Student: The target is DddL, a putative dimethylsulfoniopropionate lyase from Cereibacter sphaeroides: MHSLSERVEQLRLNDCPDWLYLLHEFDALYRQGSDGGSRPIRTHRKRVRDSLALIVEANPAVNDRPPEVKPVTAHLGRALDLGERGAVQGMSRALARVAGRLTWEYGYEKVPKALARKYAYCEILGPRGPICAERLILGFVLFAPSTTYPQHSHKDIEESYISVAGAWSENDAAVHAPGSLILNRPGLEHRITTGDLSPCLLAYAWTGSEERLNQPGMKLSSPRKARIEKGI

The starting binder is an antibody Fv: VH: EVQLVQSGAEVKKPGESLKISCKASGYSFTSYLINWVRQMPGKGLEWMGRIYPDDSDTNYAGKFKDQVTISADKSISTAYLQWSSLKASDTAMYYCAKLWDSWSHFDSWGQGTLVTVSS VL: DIQMTQSPSSLSASVGDRVTITCRASQDIKYYLNWYQQKPGKAPKLLIYDADELESGVPSRFSGSGSGTDFTFTISSLQPEDIATYYCQQYDNRPWTFGQGTKVEIK

Predicted structure:
Amino acid sequence: MHSLSERVEQLRLNDCPDWLYLLHEFDALYRQGSDGGSRPIRTHRKRVRDSLALIVEANPAVNDRPPEVKPVTAHLGRALDLGERGAVQGMSRALARVAGRLTWEYGYEKVPKALARKYAYCEILGPRGPICAERLILGFVLFAPSTTYPQHSHKDIEESYISVAGAWSENDAAVHAPGSLILNRPGLEHRITTGDLSPCLLAYAWTGSEERLNQPGMKLSSPRKARIEKGI
Amino acid sequence: EVQLVQSGAEVKKPGESLKISCKASGYSFTSYLINWVRQMPGKGLEWMGRIYPDDSDTNYAGKFKDQVTISADKSISTAYLQWSSLKASDTAMYYCAKLWDSWSHFDSWGQGTLVTVSS
Amino acid sequence: DIQMTQSPSSLSASVGDRVTITCRASQDIKYYLNWYQQKPGKAPKLLIYDADELESGVPSRFSGSGSGTDFTFTISSLQPEDIATYYCQQYDNRPWTFGQGTKVEIK
């Protein structure tokens, strides 16, 4: 058992090559120009890429977070195997290298028990870390097979999903293939439904007001508006 | 097409109350912030504050906090800027503006409401 | 509050001239800067967002550059319809603040 004093120094992104490789895969996902090309999507992609580039260049703090699992994380291995055979295999490989270090959580203060068994998300980069940032959140959400995720419109954020593995649909529309980007702009209602045979793994990015990004679970109106900004 | 149509010019005396309006159309009113911007005669632009119409969450620049009230009526897609007691220094052009998203740039502006406060 | 300082306060130039306006922020605002044009009696109009992105429908003679604290707005070849006041505006932190403006005239 080593002394706790050996953990005084702050880890930085450049000391963490597996995290850096994962962020490079996020940049690659958002750099691709094959998606529809609507102006909102192009603007969102550029903002994610520009923000990520600034963050990486600044060599931000990386917080040492204890790993956390949720019932749905039993599906992560299969999701990664599926993603490695798909269009975005680089992301699946990079995520696999840090899979044991992820902190899976719920976005709501209160989560229905049925839903708690079928989803969770992990933040990779953002106000909560592990890679610290204030104006961008990157992460993953994992769904069990046969999941319906009812979700309100997002207040003050733009959210994008890129499918890494599995089949899913939004608002009962067409099924989305891995690599496709879906943009959820503020105030638009959406519901996610996953296929029956496989788990679904989505990469996500949030852009929006600094105030909103500092509150976990920004799917609900005004939860914890008085949260203290972290001066770590 | 997004439009922000403001109420007409106002001529008032110091101490009077005033409420000016900004009616939105062409987008989901409750989904985006409405901002108010002041331009004093011959001066530049000043952000006054904003409202999220869905839940009336407001935020003000410090110099305007407690000087004006920003409100909205989502049933008629209208935002308001209101004074309880006008001062001569409130003479200005007032614009409402919508953000492209929730935090970045103003992509649509109202035509402006000139408020003149004089004896 | 983040102070935005534009230079010059006004300028006069001939049609076809290259016009350059600078904007300095009192702290690092990354790329979170926009440029607006305001013609007399009109509402402001967005020209450039995120320091260097041209708004849809804006002529290519307009451009922006810079990051951090120092930003530049350029009209490569001034046209008569470009007579206006130009404002930079930061959105890195609230309150959002504008530069004091640069009035551009044709001599």
């Amino acid at each position: 058992m080593h002394s706790l004093s050996e953990r005084v120094e702050q880890l930085r992104l450049n000391d963490c090559p597996d995290w850096l490789y994962l962020l490079h895969e996020f940049d690659a996902l958002y750099r691709q120009g094959s998606d529809g090309g609507s102006r909102p999507i192009r603007t969102h992609r550029k903002r994610v890429r520009d923000s990520l580039a600034l963050i990486v260049e600044a060599n931000p703090a990386v917080n040492d977070r204890p790993p956390e699992v949720k019932p749905v994380t039993a599906h992560l291995g299969r999701a990664l195997d599926l993603g490695e055979r798909g269009a975005v295999q680089g992301m699946s490989r990079a995520l696999a290298r840090v899979a044991g270090r992820l902190t899976w959580e719920y976005g709501y203060e209160k989560v229905p028990k049925a839903l708690a068994r079928k989803y969770a998300y992990c933040e990779i980069l953002g106000p909560r870390g592990p890679i610290c940032a204030e104006r961008l959140i990157l992460g993953f959400v994992l769904f069990a097979p046969s999941t319906t995720y009812p979700q309100h419109s997002h207040k003050d954020i733009e959210e994008s999903y890129i499918s890494v593995a599995g089949a899913w649909s939004e608002n009962d529309a067409a099924v989305h293939a891995p690599g496709s980007l879906i943009l959820n702009r503020p105030g638009l209602e959406h519901r996610i439904t996953t296929g029956d045979l496989s788990p679904c793994l989505l990469a996500y990015a949030w852009t929006g007001s600094e105030e909103r990004l500092n509150q976990p679970g920004m799917k609900l109106s005004s939860p914890r508006k008085a949260r203290i900004e972290k001066g770590i | 097409e997004v439009q922000l149509v403001q109420s007409g010019a106002e001529v008032k005396k110091p101490g009077e109350s005033l409420k000016i309006s900004c009616k939105a159309s062409g987008y989901s009113f409750t989904s985006y912030l409405i901002n108010w911007v002041r331009q004093m005669p011959g001066k530049g632009l000043e952000w006054m504050g904003r409202i999220y119409p869905d839940d009336s969450d407001t935020n003000y620049a410090g110099k305007f906090k407690d000087q004006v009230t920003i409100s909205a009526d989502k049933s008629i897609s209208t935002a308001y800027l209101q004074w309880s007691s006008l001062k001569a220094s409130d003479t200005a052009m007032y614009y409402c503006a919508k953000l492209w998203d929730s935090w970045s740039h103003f992509d649509s502006w109202g035509q402006g409401t000139l408020v003149t406060v004089s004896s | 509050d983040i102070q935005m300082t534009q230079s010059p306060s006004s300028l006069s130039a001939s049609v076809g001239d290259r016009v350059t306006i600078t904007c300095r922020a009192s702290q690092d605002i990354k790329y979170y800067l926009n440029w607006y044009q305001q013609k007399p009696g009109k509402a402001p109009k967005l020209l450039i967002y995120d320091a260097d992105e041209l708004e849809s429908g804006v002529p290519s003679r307009f451009s922006g550059s810079g990051s951090g604290t120092d930003f530049t707005f350029t009209i490569s070849s001034l046209q008569p319809e470009d007579i206006a006041t130009y404002y930079c505006q930061q959105y890195d932190n609230r309150p959002w603040t504008f530069g004091q403006g640069t009035k551009v005239e044709i001599k």

What does the site look like?

Tutor: A target helix presents Arg39, Lys46 and Arg47 to acidic binder residues, with hydrophobic Leu54 farther along. Target loops supply Arg135, Lys155, Asp156 and Gly208. Numbering is sequential along each chain, without an antibody scheme. Every structure and outcome here is computed rather than measured, with designs judged at the predicted interface.

Student: With the start as the baseline, what does heavy-chain Trp103His/light-chain Tyr31Leu do?

Tutor: It is predicted to be harmful, so the baseline stays. Trp103 lies against target Arg135 and Thr207 through Ser209, while Tyr31 hydrogen-bonds to target Ser51 and the Arg47 backbone. The new design cannot be placed reliably. Shrinking one ring and removing the other may cost those contacts, but the effects cannot be separated.

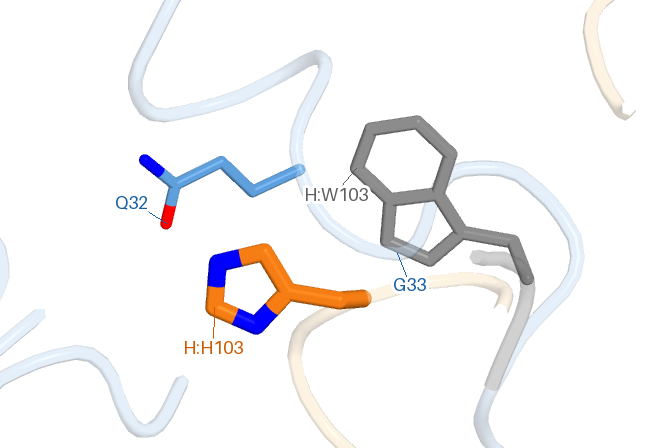
Heavy-chain Trp103His near target Gln32 and Gly33, with the old binder overlaid on the new pose, the old side chain gray, the new orange and target residues blue. The close-ups each come from a single predicted structure, whose polar contacts are dashed; the text follows the consensus of the predictions, so the two can differ.

Student: What about heavy-chain Trp103Tyr/light-chain Ser56Thr?

Tutor: Predicted binding is far stronger, and this becomes the baseline. Tyr103 gives up target Arg135 and Ser209, but meets Asp156 and Glu158 and hydrogen-bonds to Thr207. Thr56 hydrogen-bonds to target Arg39, which serine only grazes. Heavy-chain Arg50 also gains a salt bridge to target Asp156. A slimmer ring with a hydroxyl may suit this polar patch, though neither swap earns the credit alone.

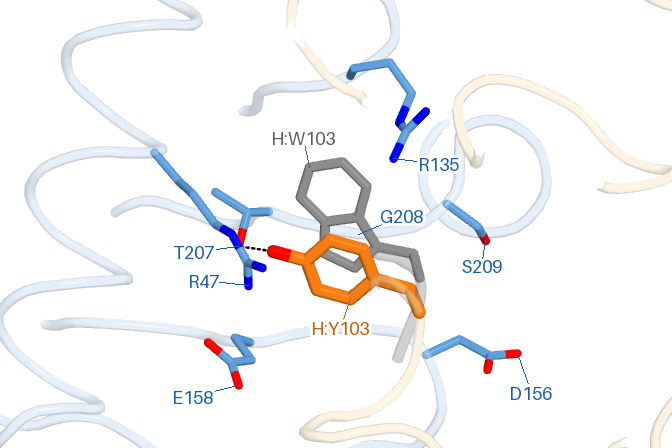
Heavy-chain Trp103Tyr among target Arg135, Asp156, Glu158 and Thr207.

Student: And light-chain Asp28Gly?

Tutor: It is predicted to be very damaging and is dropped. Asp28 has no consistent target contact, and the design has no dependable pose, so contacts do not explain this. Glycine might loosen the light chain's first binding loop.

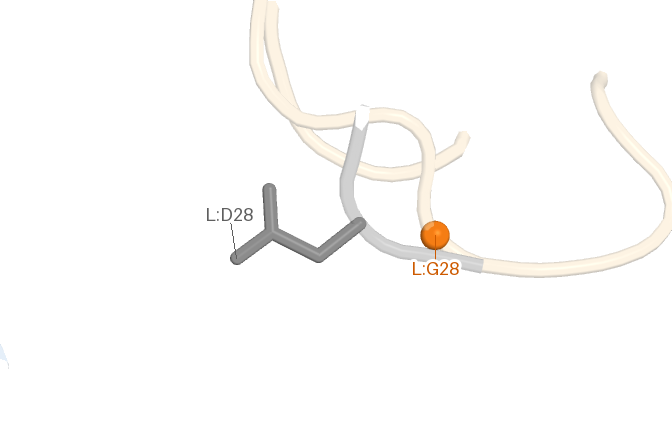
Light-chain Asp28Gly, with no target residue close enough to draw.

Student: How does heavy-chain Trp100Met/light-chain Thr56Ser fare?

Tutor: It is far inferior by the score. In the baseline, Trp100 rests against target Arg39 and Pro40, and Thr56 bonds to that same arginine. Flexible methionine may be a poor substitute for a broad ring, but with paired swaps and an uncertain pose, that is only an inference.

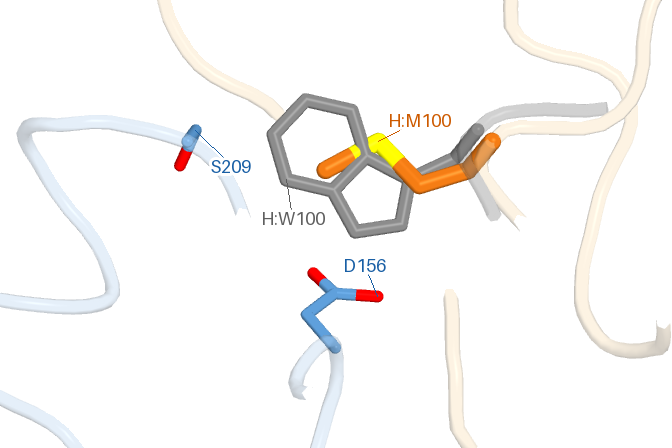
Heavy-chain Trp100Met near target Asp156 and Ser209, with the old binder overlaid on the new pose.

Student: What of light-chain Tyr32His/Thr56Ser?

Tutor: It is predicted to bind far more weakly, so neither swap is kept. Tyr32 hydrogen-bonds to target Ser51 and leans on Arg135. Shorter histidine may not span them, but the design's placement is unclear, and losing Thr56 could also contribute.

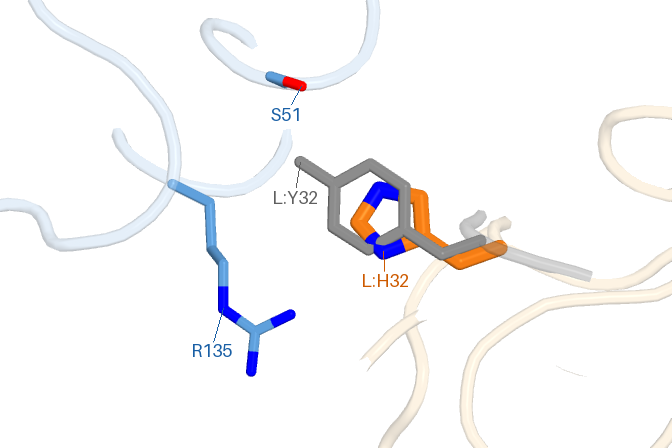
Light-chain Tyr32His beside target Ser51 and Arg135.

Student: And light-chain Asp28Trp/Thr56Ser?

Tutor: It is predicted to be very harmful, and the baseline holds. No trustworthy pose emerges. Together with the glycine result, this suggests that Asp28 supports the loop's shape, although Thr56Ser again prevents a clean reading.

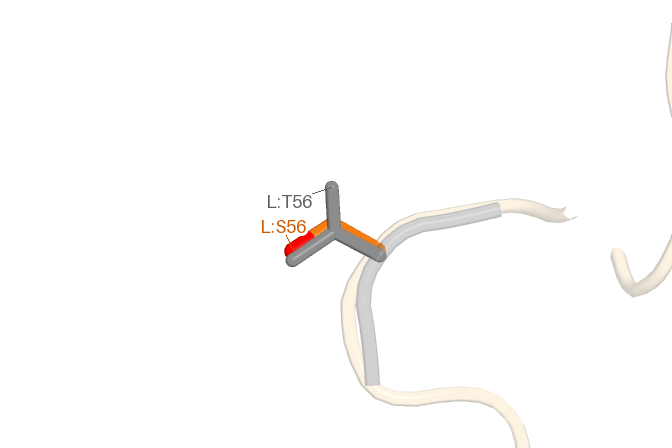
Light-chain Thr56Ser, with the old binder overlaid on the new pose and no target residue close enough to draw.

Student: What happens with light-chain Lys30Phe?

Tutor: It is predicted to bind far more tightly and becomes the baseline. Lysine contacts only target Leu54, whereas phenylalanine nestles against Ser51, Leu54, Ile55 and Arg135. The ring probably covers this hydrophobic patch better, while removing a positive charge near the arginine. The backbone of light-chain Asp28 gains a hydrogen bond to target Arg135, though light-chain Tyr32 loses its bond to target Ser51.

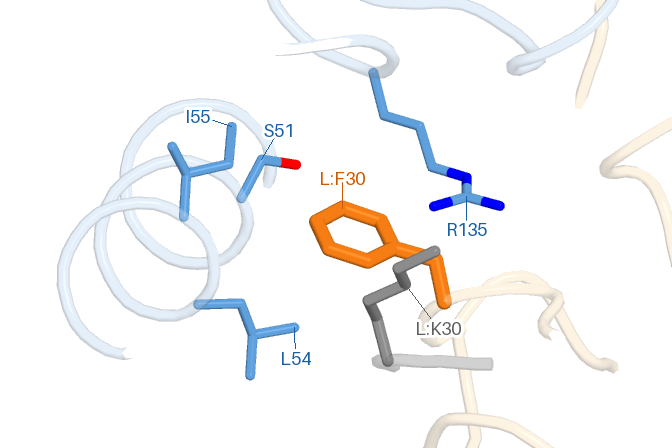
Light-chain Lys30Phe with target Ser51, Leu54, Ile55 and Arg135.

Student: How about heavy-chain Leu33Tyr?

Tutor: It is predicted to be tolerated, with no real gain, and is not kept. Leucine only brushes target Asp156. Tyrosine lies against Lys155 and Asp156 and hydrogen-bonds to the latter. Lost bonds elsewhere, including heavy-chain Tyr32 to target Arg185, might offset that.

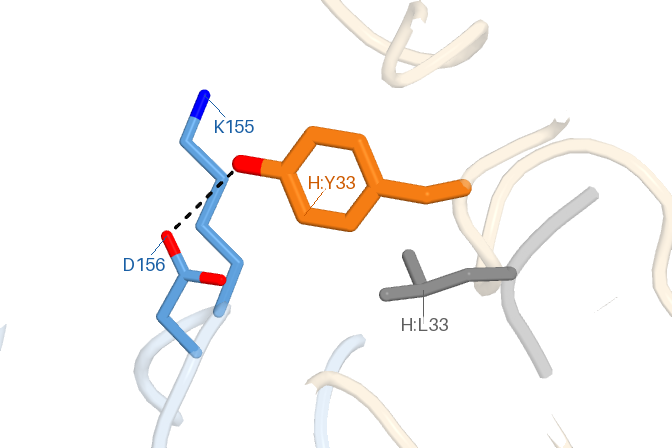
Heavy-chain Leu33Tyr beside target Lys155 and Asp156.

Student: And light-chain Thr56Gln?

Tutor: Predicted binding is about the same, so threonine stays. In this baseline Thr56 only skims target Arg39, and the longer glutamine hydrogen-bonds to it. Meanwhile light-chain Asp92 loses its bonds to the target Glu210 backbone, perhaps an even trade.

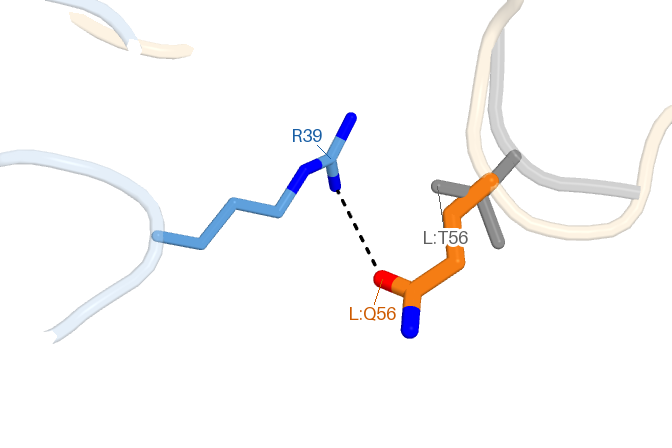
Light-chain Thr56Gln beside target Arg39.

Student: What does heavy-chain Leu33Lys do?

Tutor: It is predicted to be harmless but no better, leaving the baseline unchanged. Lysine forms a salt bridge with target Asp156 and bonds to the Lys155 backbone. The cost of stripping water from those charges may cancel the benefit.

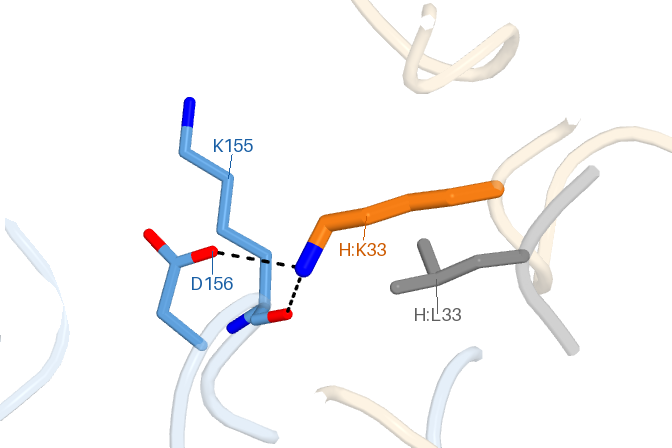
Heavy-chain Leu33Lys beside target Lys155 and Asp156.

Student: And heavy-chain Leu33Trp?

Tutor: It is predicted to be slightly helpful and becomes the baseline. Where leucine hardly reaches, tryptophan covers target Lys155 and Asp156, hydrogen-bonding to Asp156 and the Lys155 backbone. Its larger ring may fill the space a little better than tyrosine or lysine. Heavy-chain Ser31 and Tyr32 gain contact with target Pro186, while some hydrogen bonds elsewhere disappear.

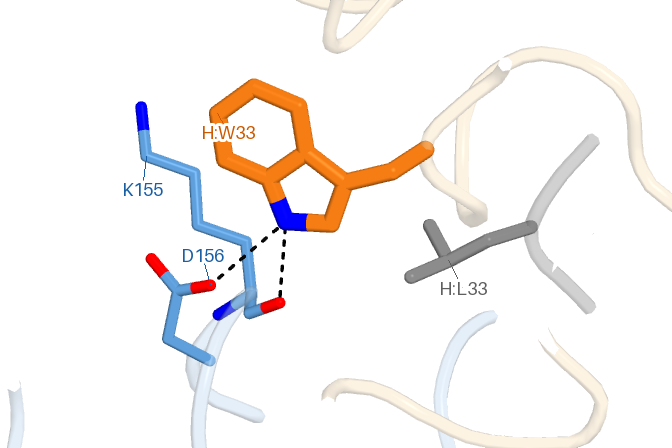
Heavy-chain Leu33Trp beside target Lys155 and Asp156.

Student: What about heavy-chain Tyr103Asn?

Tutor: It is about level by the score, so tyrosine stays. Asparagine keeps contact with target Asp156, lets go of Ile157, Thr207 and Gly208, and hydrogen-bonds to Ser209. A ring therefore seems optional in this setting, perhaps because a well-placed polar group suffices.

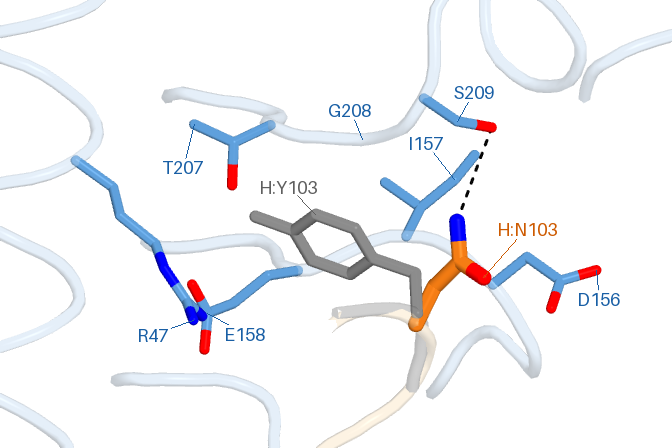
Heavy-chain Tyr103Asn among target Asp156, Ile157, Thr207, Gly208 and Ser209.

Student: How does heavy-chain Ser102Lys fare?

Tutor: It is predicted to be tolerated without improvement and is not carried forward. Serine touches target Asp156 and Ile157 and bonds to the Ile157 backbone. Lysine bonds to the His154 backbone as well and reaches Lys155, Glu158 and Pro186. Heavy-chain Ser31 and light-chain Thr56 lose hydrogen bonds, which may balance the gains.

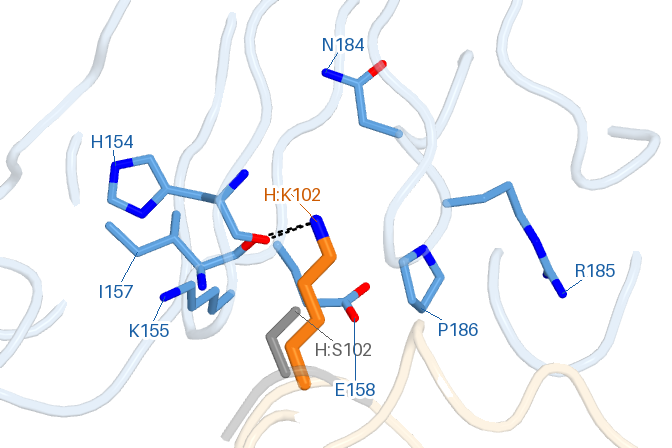
Heavy-chain Ser102Lys among target His154, Lys155, Ile157, Glu158 and Pro186.

Student: And light-chain Glu55Asp?

Tutor: Predicted binding is essentially unchanged, and glutamate stays. Both acids form a salt bridge with target Arg39, so the exact length appears unimportant.

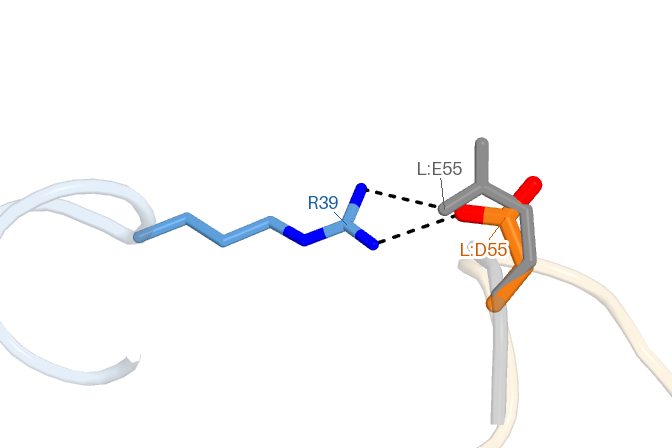
Light-chain Glu55Asp beside target Arg39.

Student: Which design is best overall?

Tutor: The one carrying heavy-chain Leu33Trp/Trp103Tyr and light-chain Lys30Phe/Ser56Thr. It has a confidently modelled interface and is predicted to bind far more tightly than the start. Its sequence is: VH: EVQLVQSGAEVKKPGESLKISCKASGYSFTSYWINWVRQMPGKGLEWMGRIYPDDSDTNYAGKFKDQVTISADKSISTAYLQWSSLKASDTAMYYCAKLWDSYSHFDSWGQGTLVTVSS VL: DIQMTQSPSSLSASVGDRVTITCRASQDIFYYLNWYQQKPGKAPKLLIYDADELETGVPSRFSGSGSGTDFTFTISSLQPEDIATYYCQQYDNRPWTFGQGTKVEIK

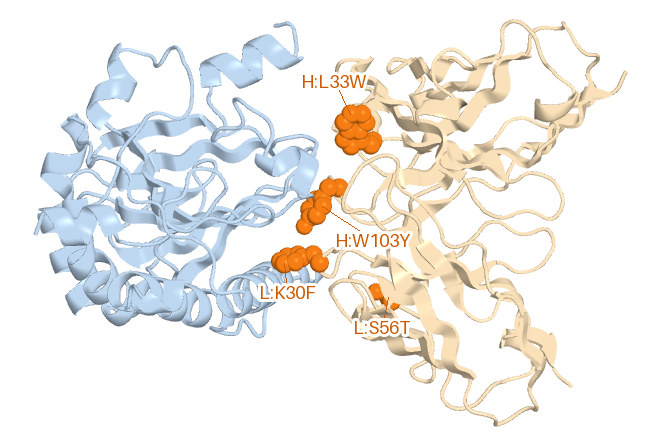
The whole final complex, with the target pale blue, the binder pale orange and side chains that differ from the start as orange spheres.

Student: So what does this target want from a binder?

Tutor: The predictions favor a hydrophobic ring at light-chain 30, over target Leu54 and Ile55, the clearest gain from a single swap. They also favor heavy-chain Tyr103 by target Thr207, paired with light-chain Thr56 by target Arg39, with asparagine and glutamine tolerated at those respective positions. Heavy-chain Trp33 adds a little against target Lys155 and Asp156.

Binder acids meet the target's positive charges throughout: heavy-chain Asp55 and Asp57 at Lys155, light-chain Asp50 at Arg47, and light-chain Glu53 and Glu55 at Lys46 and Arg39. No design tests removing those charges.

The predictions argue against replacing light-chain Asp28. Heavy-chain Trp100 and light-chain Tyr31 and Tyr32 also look worth keeping, though that evidence comes from paired swaps. Avoid counting on an added hydrogen bond or salt bridge alone, since here it often leaves predicted binding unchanged.